Biochemist: How does a nanobody grip a site that mixes greasy helix faces with a cluster of histidines and charged side chains? It has to cover the hydrocarbon without stranding polar groups.

Structural biologist: That is the problem posed by our target, a DUF1569 domain-containing protein from a Phycisphaerales bacterium. All structures and binding effects here are model predictions, not experimental findings.

Biochemist: The target sequence is: MTSVNTAEIRDRRPLRFKSIDEVLADIDRIVAADTAGKLRRTGNWTAGQVFGHVAAWINYAYEGYPMKPPPFFIRWILRAKKGTYLRAGMPSGVRIPGVANGTFALDPLDTKEGADRLRRALKRLQSGEANKFDSPAFGRMSVDDRIALNLRHAELHMSFLHP

The starting binder, our first incumbent, is: QVQLQESGGGLVQAGGSLRLSCAASGSSYRFYFMGWYRQAPGKQRELVAHSPEDGWTIYADSVKGRFTISRDNAKNTVYLQMNSLKPEDTAVYYCNAYRLLDVIGFEEYWGQGTQVTVSS

In silico complex, binder last:
């Protein structure tokens, strides 16, 4: 099932983050490479845009989700599969904004500013702060589940940045 | 821009069969959920069948055993095989799809509809 979009997104790092600290370390590597003029990107987004996007998704649990919940039957299927997604990653056919041929425009964001936003969001999440809003797709999630989900999300986007 | 285009509708006698097709254009990404709704005159649009790319399908009780949903994921195409058609199946049939966006986002798409008319 993964083959449909593989050719469009195949040039990416094989990332699997095990902790928020690993994401923070990768941010540092990307910022250093970008500052040195050595960062290679295989998606359409800059490092700043990637960081800002991942940060925003972490913050939705605290600030509110901008998307409507899908119909009940879709939510039921997704919730039944939640554990698989948190451990193994998202299913095939997921549209990844910022990749070629699926371009999703974002406002410009400086790499340093994006990194600062993502570091703050990651540390907020790591602190165990209770969310105010449940996921429109997965419903109620523990802090550990939210950490796992956001690690998979960070992998999805940061893999297109090659420090 | 992504567009869904239905085909295969028409006039058929009761007891007959039709096969609807819906093809997506403008996207190389697959839709995780594709399916069909229908709307008869003066009635609300109702779910007919919906399918994720893997496994589990949902059918309305009124069509179970008569309709079969299937997919060709490589072509972003969903089909509805409608057998043992009844006059009450007369409706505009709409293709509907959801694409997973990132981790928890969804994009919803609708086709323009195709008329199915079942004569007695």
């Amino acid at each position: 099932m993964t083959s449909v979009n593989t050719a469009e997104i195949r040039d990416r790092r094989p990332l699997r983050f095990k902790s928020i600290d690993e994401v923070l370390a990768d941010i540092d590597r990307i910022v250093a490479a970008d500052t040195a003029g050595k960062l290679r990107r295989t998606g359409n987004w800059t490092a700043g845009q990637v960081f800002g996007h991942v940060a925003a998704w972490i913050n939705y649990a605290y600030e509110g989700y901008p998307m409507k919940p899908p119909p009940f039957f879709i939510r039921w299927i997704l919730r039944a599969k939640k554990g698989t997604y948190l451990r193994a990653g998202m299913p095939s056919g997921v549209r990844i904004p910022g990749v070629a041929n699926g371009t999703f425009a974002l406002d410009p964001l400086d790499t340093k500013e994006g990194a600062d936003r993502l570091r703050r969001a990651l540390k907020r999440l790591q602190s165990g702060e209770a969310n105010k809003f449940d996921s429109p797709a997965f419903g109620r999630m523990s802090v550990d589940d939210r950490i796992a989900l956001n690690l998979r999300h960070a992998e999805l986007h940061m893999s297109f940045l090659h420090p | 821009q992504v567009q869904l285009q239905e085909s295969g509708g028409g006039l058929v006698q009761a007891g007959g069969s039709l096969r609807l097709s819906c093809a997506a254009s403008g996207s190389s990404y697959r839709f995780y959920f594709m399916g069909w709704y229908r709307q008869a005159p003066g009635k609300q649009r109702e779910l007919v069948a919906h399918s994720p790319e893997d496994g589990w399908t949902i059918y309305a009780d009124s069509v179970k055993g008569r309709f079969t949903i299937s997919r060709d994921n490589a072509k972003n195409t969903v089909y509805l095989q409608m057998n043992s058609l009844k006059p009450e199946d007369t409706a505009v049939y709409y293709c509907n799809a959801y694409r997973l966006l990132d981790v928890i986002g969804f994009e919803e798409y609708w086709g323009q509809g195709t008329q199915v008319t079942v004569s007695s």

Numbering is sequential along each chain, with no antibody scheme, and every replacement is in the binder. Take valine 103 to alanine with isoleucine 104 to methionine, in CDR3. Is predicted binding up, down or flat?

Structural biologist: Flat. Ala103 keeps target Trp57 and His153 but loses Met90 and Leu149. Met104 keeps target Phe138, trading Trp57, Tyr65 and Ala137 for Tyr85. This hydrophobic patch seems to accept different shapes.

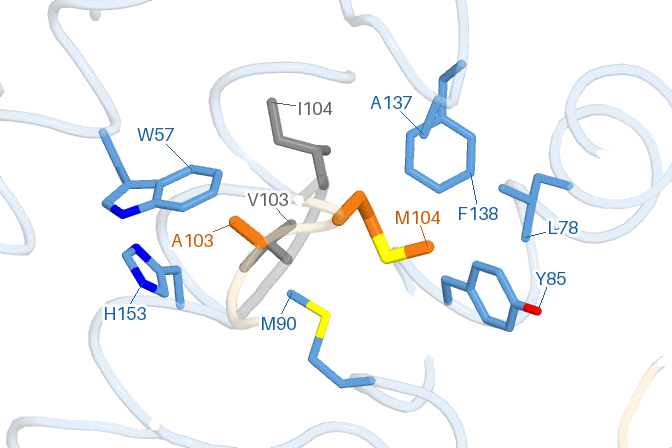
Valine 103 to alanine and isoleucine 104 to methionine near target Trp57 and Phe138, with old side chains gray, new ones orange and target residues blue. In every panel, a dashed line is a polar contact in that particular model; the text goes by what most predictions agree on, which may be fewer bonds.

Biochemist: Does phenylalanine 33 to tyrosine in CDR1, with arginine 99 to lysine in CDR3, outperform the incumbent?

Structural biologist: No, it is predicted to underperform badly, with no reliable pose. The original Phe33 lies against target Ile74, Ile77 and Leu78, where a hydroxyl might lack a partner. Arg99 sits by target Arg95, and lysine preserves that like-charge pairing.

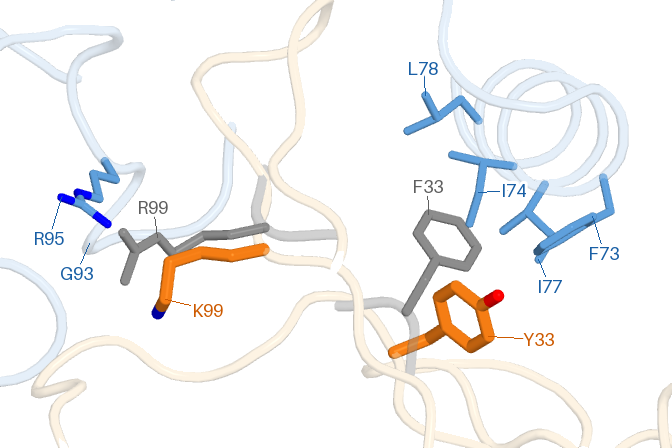
Phenylalanine 33 to tyrosine and arginine 99 to lysine, with target Ile74, Ile77 and Arg95.

Biochemist: Does arginine 99 to threonine with valine 103 to glycine weaken or strengthen the association?

Structural biologist: Neither, in the model. Thr99 removes the positive charge beside target Arg95 but only grazes it, and Gly103 gives up valine's packing. Either the effects cancel or neither side chain contributes much.

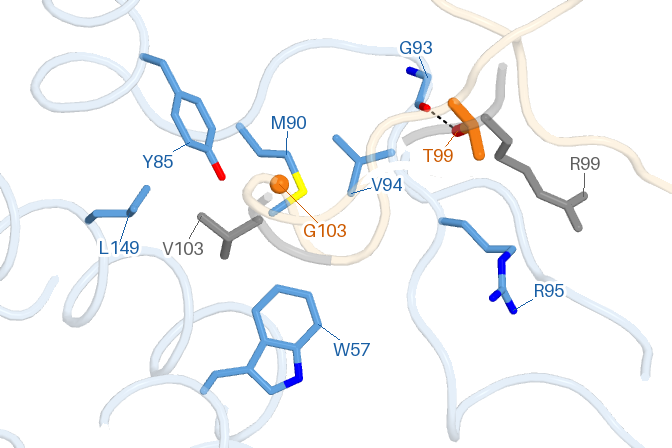
Arginine 99 to threonine and valine 103 to glycine, with target Trp57, Met90 and Arg95.

Biochemist: Is arginine 30 to leucine in CDR1, with phenylalanine 106 to leucine in CDR3, likely to be stickier?

Structural biologist: No, it is predicted to be unchanged. Leu30 cannot make arginine's hydrogen bond to target Ser92. Leu106 loses target Leu78 and Ala137 but holds Pro70 and Ile74, which may be enough.

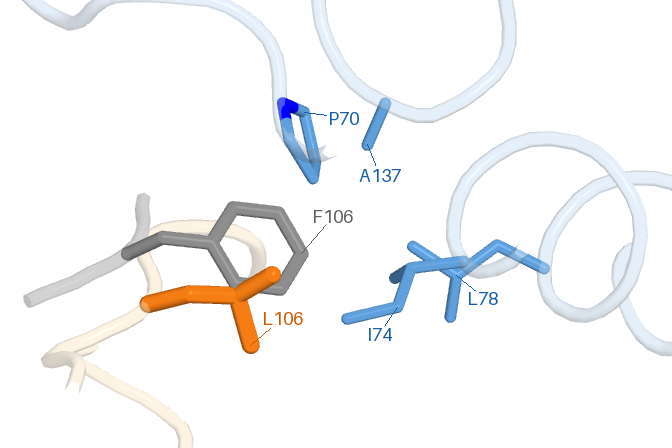
Phenylalanine 106 to leucine, with target Pro70, Ile74 and Leu78.

Biochemist: True or false: serine 28 to lysine in CDR1, with aspartate 102 to glutamate in CDR3, binds less tightly.

Structural biologist: False; predicted binding is roughly equal. Lys28 forfeits serine's hydrogen bond to target Glu8. Glu102, though longer, retains the hydrogen bonds to target His53, His153 and His157, so either carboxylate seems to serve.

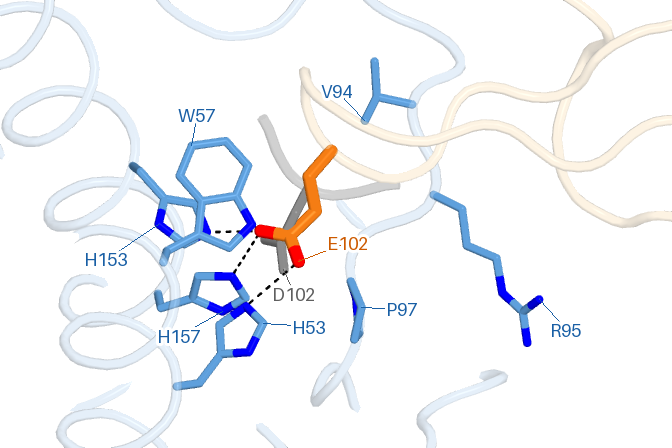
Aspartate 102 to glutamate, with target His53, His153 and His157.

Biochemist: Histidine 50 to tyrosine in CDR2, with leucine 100 to tyrosine in CDR3: up, down or flat?

Structural biologist: Down, by prediction. Tyr50 still meets target Phe73, and Tyr100 adds target Met90 to Pro91 and Val94. However, binder residues 100 and 102 both lose their backbone hydrogen bonds to target Arg95, which may outweigh the added packing.

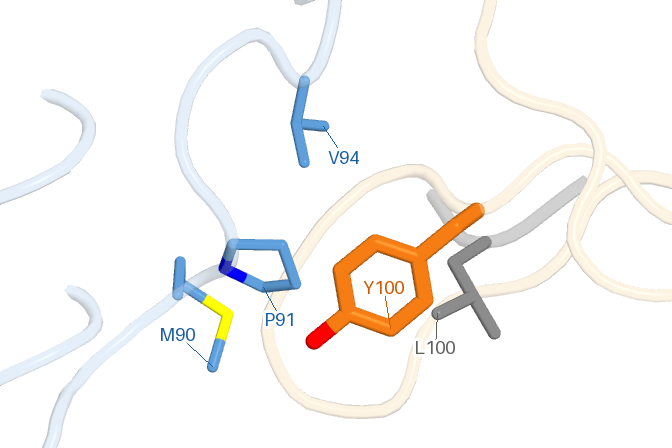
Leucine 100 to tyrosine, with target Met90, Pro91 and Val94.

Biochemist: Is it correct that arginine 30 to isoleucine with aspartate 102 to leucine beats the incumbent?

Structural biologist: Incorrect; it is expected to underperform. Ile30 loses target Ser92, Leu102 cannot hydrogen-bond to the target histidines, and the pose shifts. Since losing the Ser92 bond is tolerated elsewhere, I suspect the missing carboxylate.

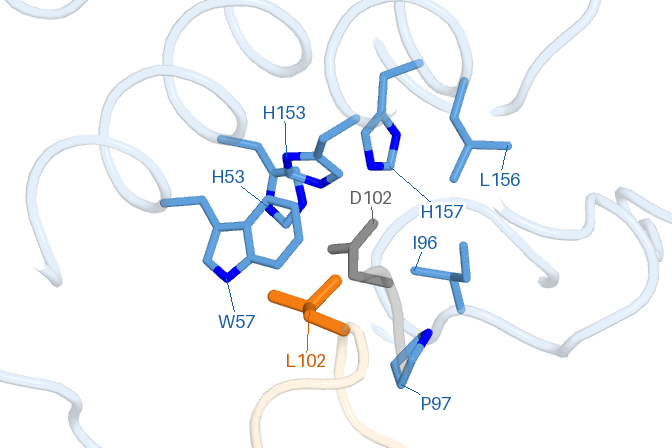
Aspartate 102 to leucine, with target His53, His153 and His157.

Biochemist: What about glutamate 53 to glycine in CDR2, with valine 103 to proline: weaker or stronger?

Structural biologist: Weaker, the model says. Gly53 drops a hydrogen bond to target Ser92, Pro103 keeps only target Trp57 and His153, and the binder moves. Alanine makes those same contacts without penalty, so proline's constrained backbone or glycine's looseness may be responsible.

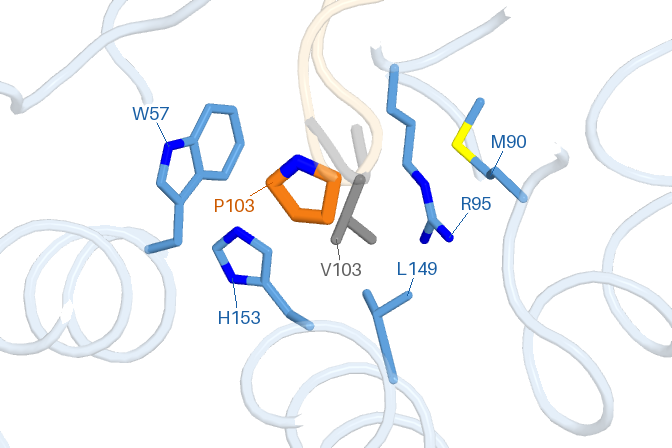
Valine 103 to proline, with target Trp57, Met90 and His153.

Biochemist: Would phenylalanine 33 to tyrosine, with tyrosine 98 to alanine in CDR3, make it stickier?

Structural biologist: No, it is predicted to be far less sticky, with no dependable pose. Alanine removes a ring that rests on target Pro71 and Ile74. Both mutants carrying Tyr33 fare this way, which implicates its hydroxyl without isolating it.

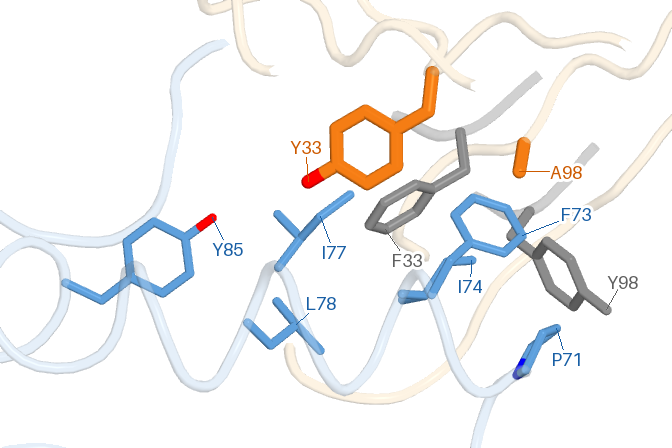
Phenylalanine 33 to tyrosine and tyrosine 98 to alanine, with target Pro71, Ile74 and Ile77.

Biochemist: True or false: phenylalanine 33 to isoleucine, with proline 52 to leucine in CDR2, loosens binding.

Structural biologist: True, as modelled. Leu52 keeps proline's contact with target Ile77, but Ile33 merely brushes target Ile74 and Ile77, and the pose changes. Hydrophobicity may be insufficient without the ring's reach.

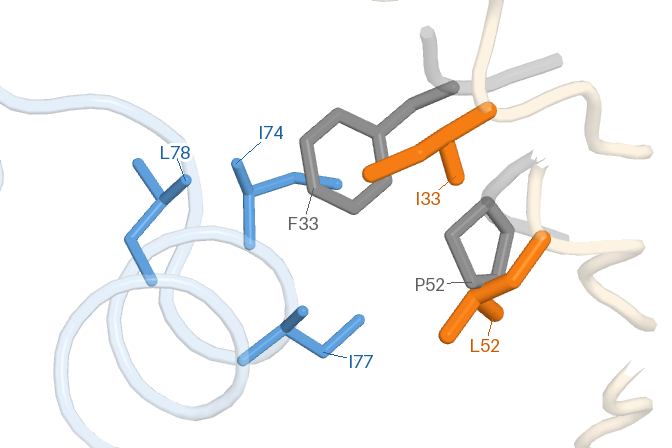
Phenylalanine 33 to isoleucine and proline 52 to leucine, with target Ile74, Ile77 and Leu78.

Biochemist: Tyrosine 29 to methionine in CDR1, with isoleucine 58 to proline in CDR2: which way does binding go?

Structural biologist: Down, in the prediction. Tyr29 nestles against target Asn5, Val94 and Arg95, whereas methionine finds no lasting contact. Pro58 leaves target Phe73 for Trp76 as the binder shifts. Either loss could matter.

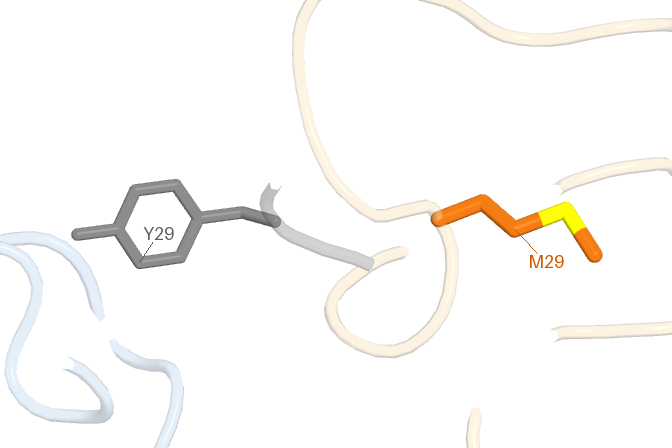
Tyrosine 29 to methionine, with the old binder overlaid on the new pose and no target residue near enough to draw.

Biochemist: Does arginine 99 to lysine, with leucine 101 to isoleucine in CDR3, outperform the incumbent?

Structural biologist: No, predicted performance is on par. Lys99 drifts from target Arg95, while Ile101 preserves leucine's packing on target Arg95 and Pro97. Lysine's acceptability here casts further suspicion on Tyr33 in their shared mutant.

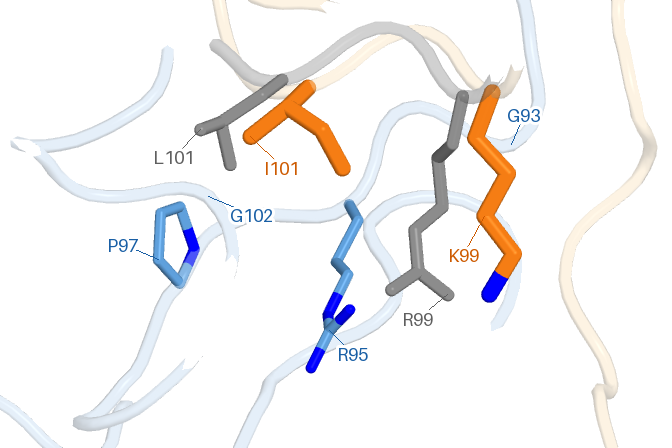
Arginine 99 to lysine and leucine 101 to isoleucine, with target Arg95 and Pro97.

Biochemist: Does serine 28 to lysine with tyrosine 32 to arginine, both in CDR1, weaken or strengthen it?

Structural biologist: Neither, by prediction. The hydrogen bonds from Ser28 to target Glu8 and from Tyr32 to target Tyr85 disappear, while Arg32 still leans on target Pro91. Both bonds look dispensable, perhaps because water can substitute.

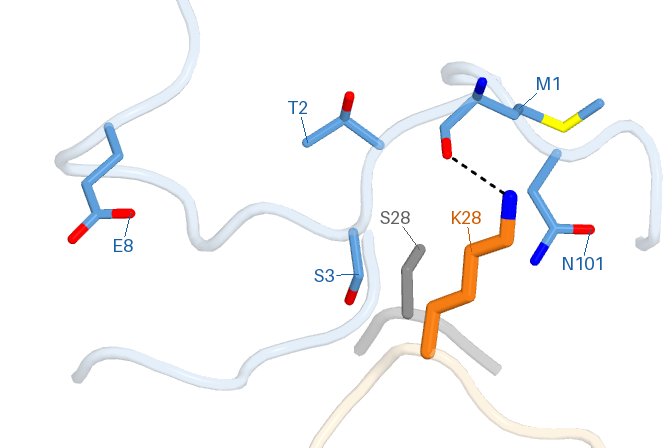
Serine 28 to lysine, with target Ser3 and Glu8.

Biochemist: Is aspartate 102 to serine with phenylalanine 106 to tyrosine likely to be stickier?

Structural biologist: No, less sticky in the model. Ser102 is polar but makes none of the hydrogen bonds to the target histidines, probably being too short and uncharged. Tyr106 retains only target Pro70 and may share the blame.

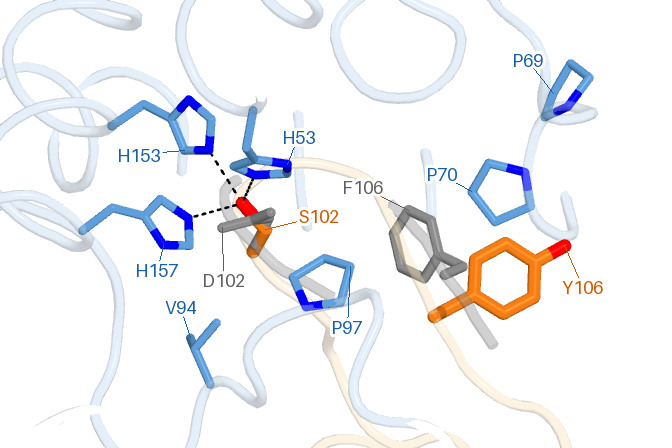
Aspartate 102 to serine and phenylalanine 106 to tyrosine, with target His53, Pro70, His153 and His157.

Biochemist: True or false: tyrosine 29 to leucine with histidine 50 to leucine binds less tightly.

Structural biologist: True, the prediction says. Leu29 loses tyrosine's contacts, Leu50 only skims target Phe73 and Ile77, and the shifted pose breaks the salt bridge between binder Asp54 and target Lys81. Flat rings may fit these spots better.

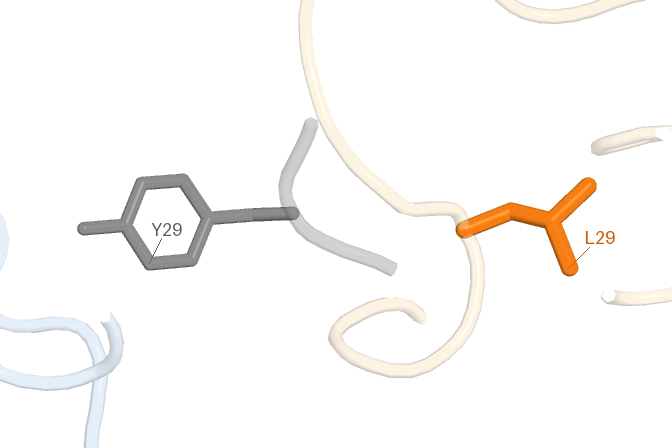
Tyrosine 29 to leucine, with the old binder overlaid on the new pose and no target residue near enough to draw.

Biochemist: Leucine 100 to phenylalanine with phenylalanine 106 to leucine: up, down or flat?

Structural biologist: Up, by prediction, so this mutant becomes the incumbent. Phe100 holds target Pro91 and trades Val94 for Leu78 and Met90. Unlike the Tyr100 mutant, it preserves the backbone bonds to target Arg95. Leu106 keeps only target Pro70 and appears in an earlier neutral mutant, so Phe100 is the likelier contributor.

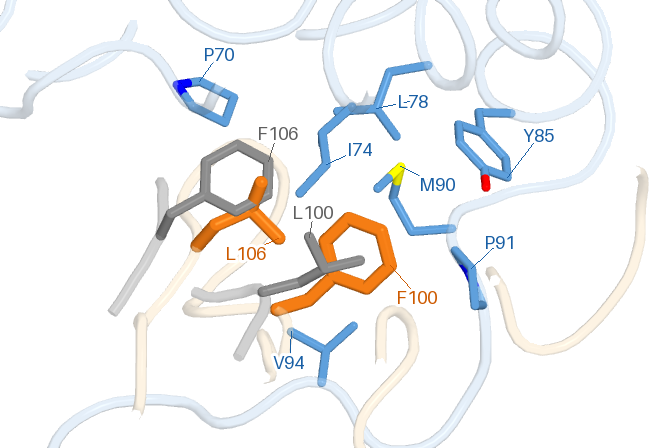
Leucine 100 to phenylalanine and phenylalanine 106 to leucine, with target Pro70, Leu78, Met90 and Pro91.

Biochemist: Is it correct that adding leucine 101 to isoleucine and valine 103 to alanine outperforms this new incumbent?

Structural biologist: Correct; it is predicted to bind better, and both replacements carry forward. Ile101 keeps just target Pro97 and Ala103 just target Met90, while binder Ile104 gains target Tyr85 and Pro91. The loop may settle better, but both replacements appear in earlier neutral mutants, and contacts do not fully explain the gain.

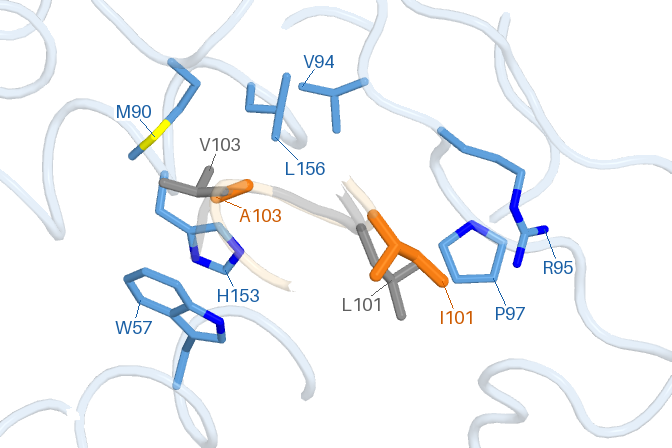
Leucine 101 to isoleucine and valine 103 to alanine, with target Met90 and Pro97.

Biochemist: From there, does isoleucine 101 to proline with glutamate 107 to leucine, in CDR3, weaken or strengthen the association?

Structural biologist: It weakens it greatly in the model. Leu107 gives up the salt bridge to target Arg95 and lands on target Phe104. Pro101 moves from target Pro97 to Trp57 and Thr103, and binder Ser28 and Tyr29 lose contacts as the pose shifts. Lost charge pairing and a distorted loop are both plausible causes.

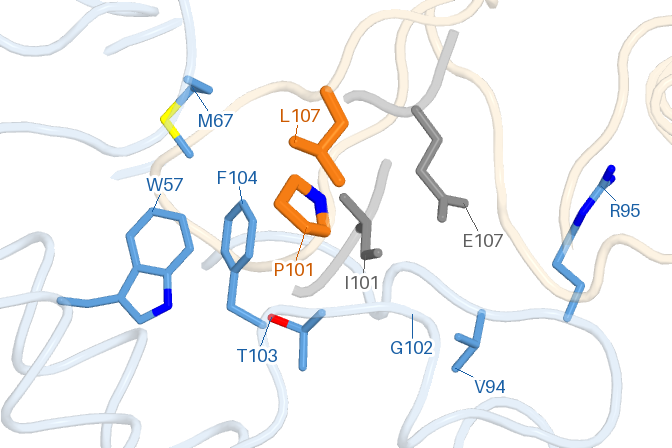
Isoleucine 101 to proline and glutamate 107 to leucine, with target Trp57, Arg95, Thr103 and Phe104.

Biochemist: Which design is best overall?

Structural biologist: The incumbent with Phe100, Ile101, Ala103 and Leu106. It is predicted to bind far better than the start, with moderate confidence in its interface. Its sequence is: QVQLQESGGGLVQAGGSLRLSCAASGSSYRFYFMGWYRQAPGKQRELVAHSPEDGWTIYADSVKGRFTISRDNAKNTVYLQMNSLKPEDTAVYYCNAYRFIDAIGLEEYWGQGTQVTVSS

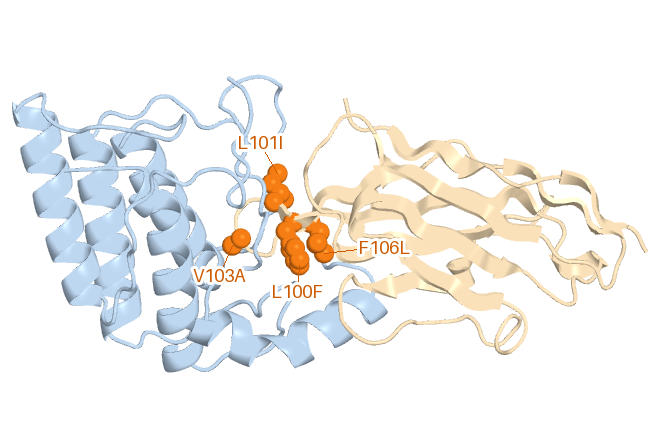
The final complex, with the target pale blue, the binder pale orange and side chains that differ from the start as orange spheres.

Biochemist: So what does this target want from a binder?

Structural biologist: The predictions favor a carboxylate at binder position 102 facing target His53, His153 and His157, with backbone bonds from positions 100 and 102 to target Arg95 and binder Glu107 pairing with its charge. They favor phenylalanine at binder positions 33 and 100, against the target's helix face and the patch around its Pro91. Binder Tyr29, His50 and Tyr98 look worth keeping. Modest aliphatic side chains suit binder positions 101, 103, 104 and 106, while 28, 30, 32 and 99 appear tolerant.

Because the replacements come in pairs, individual assignments remain inferences. Still, the predictions argue against tyrosine at binder position 33, uncharged residues at 102 or 107, and proline at 58, 101 or 103.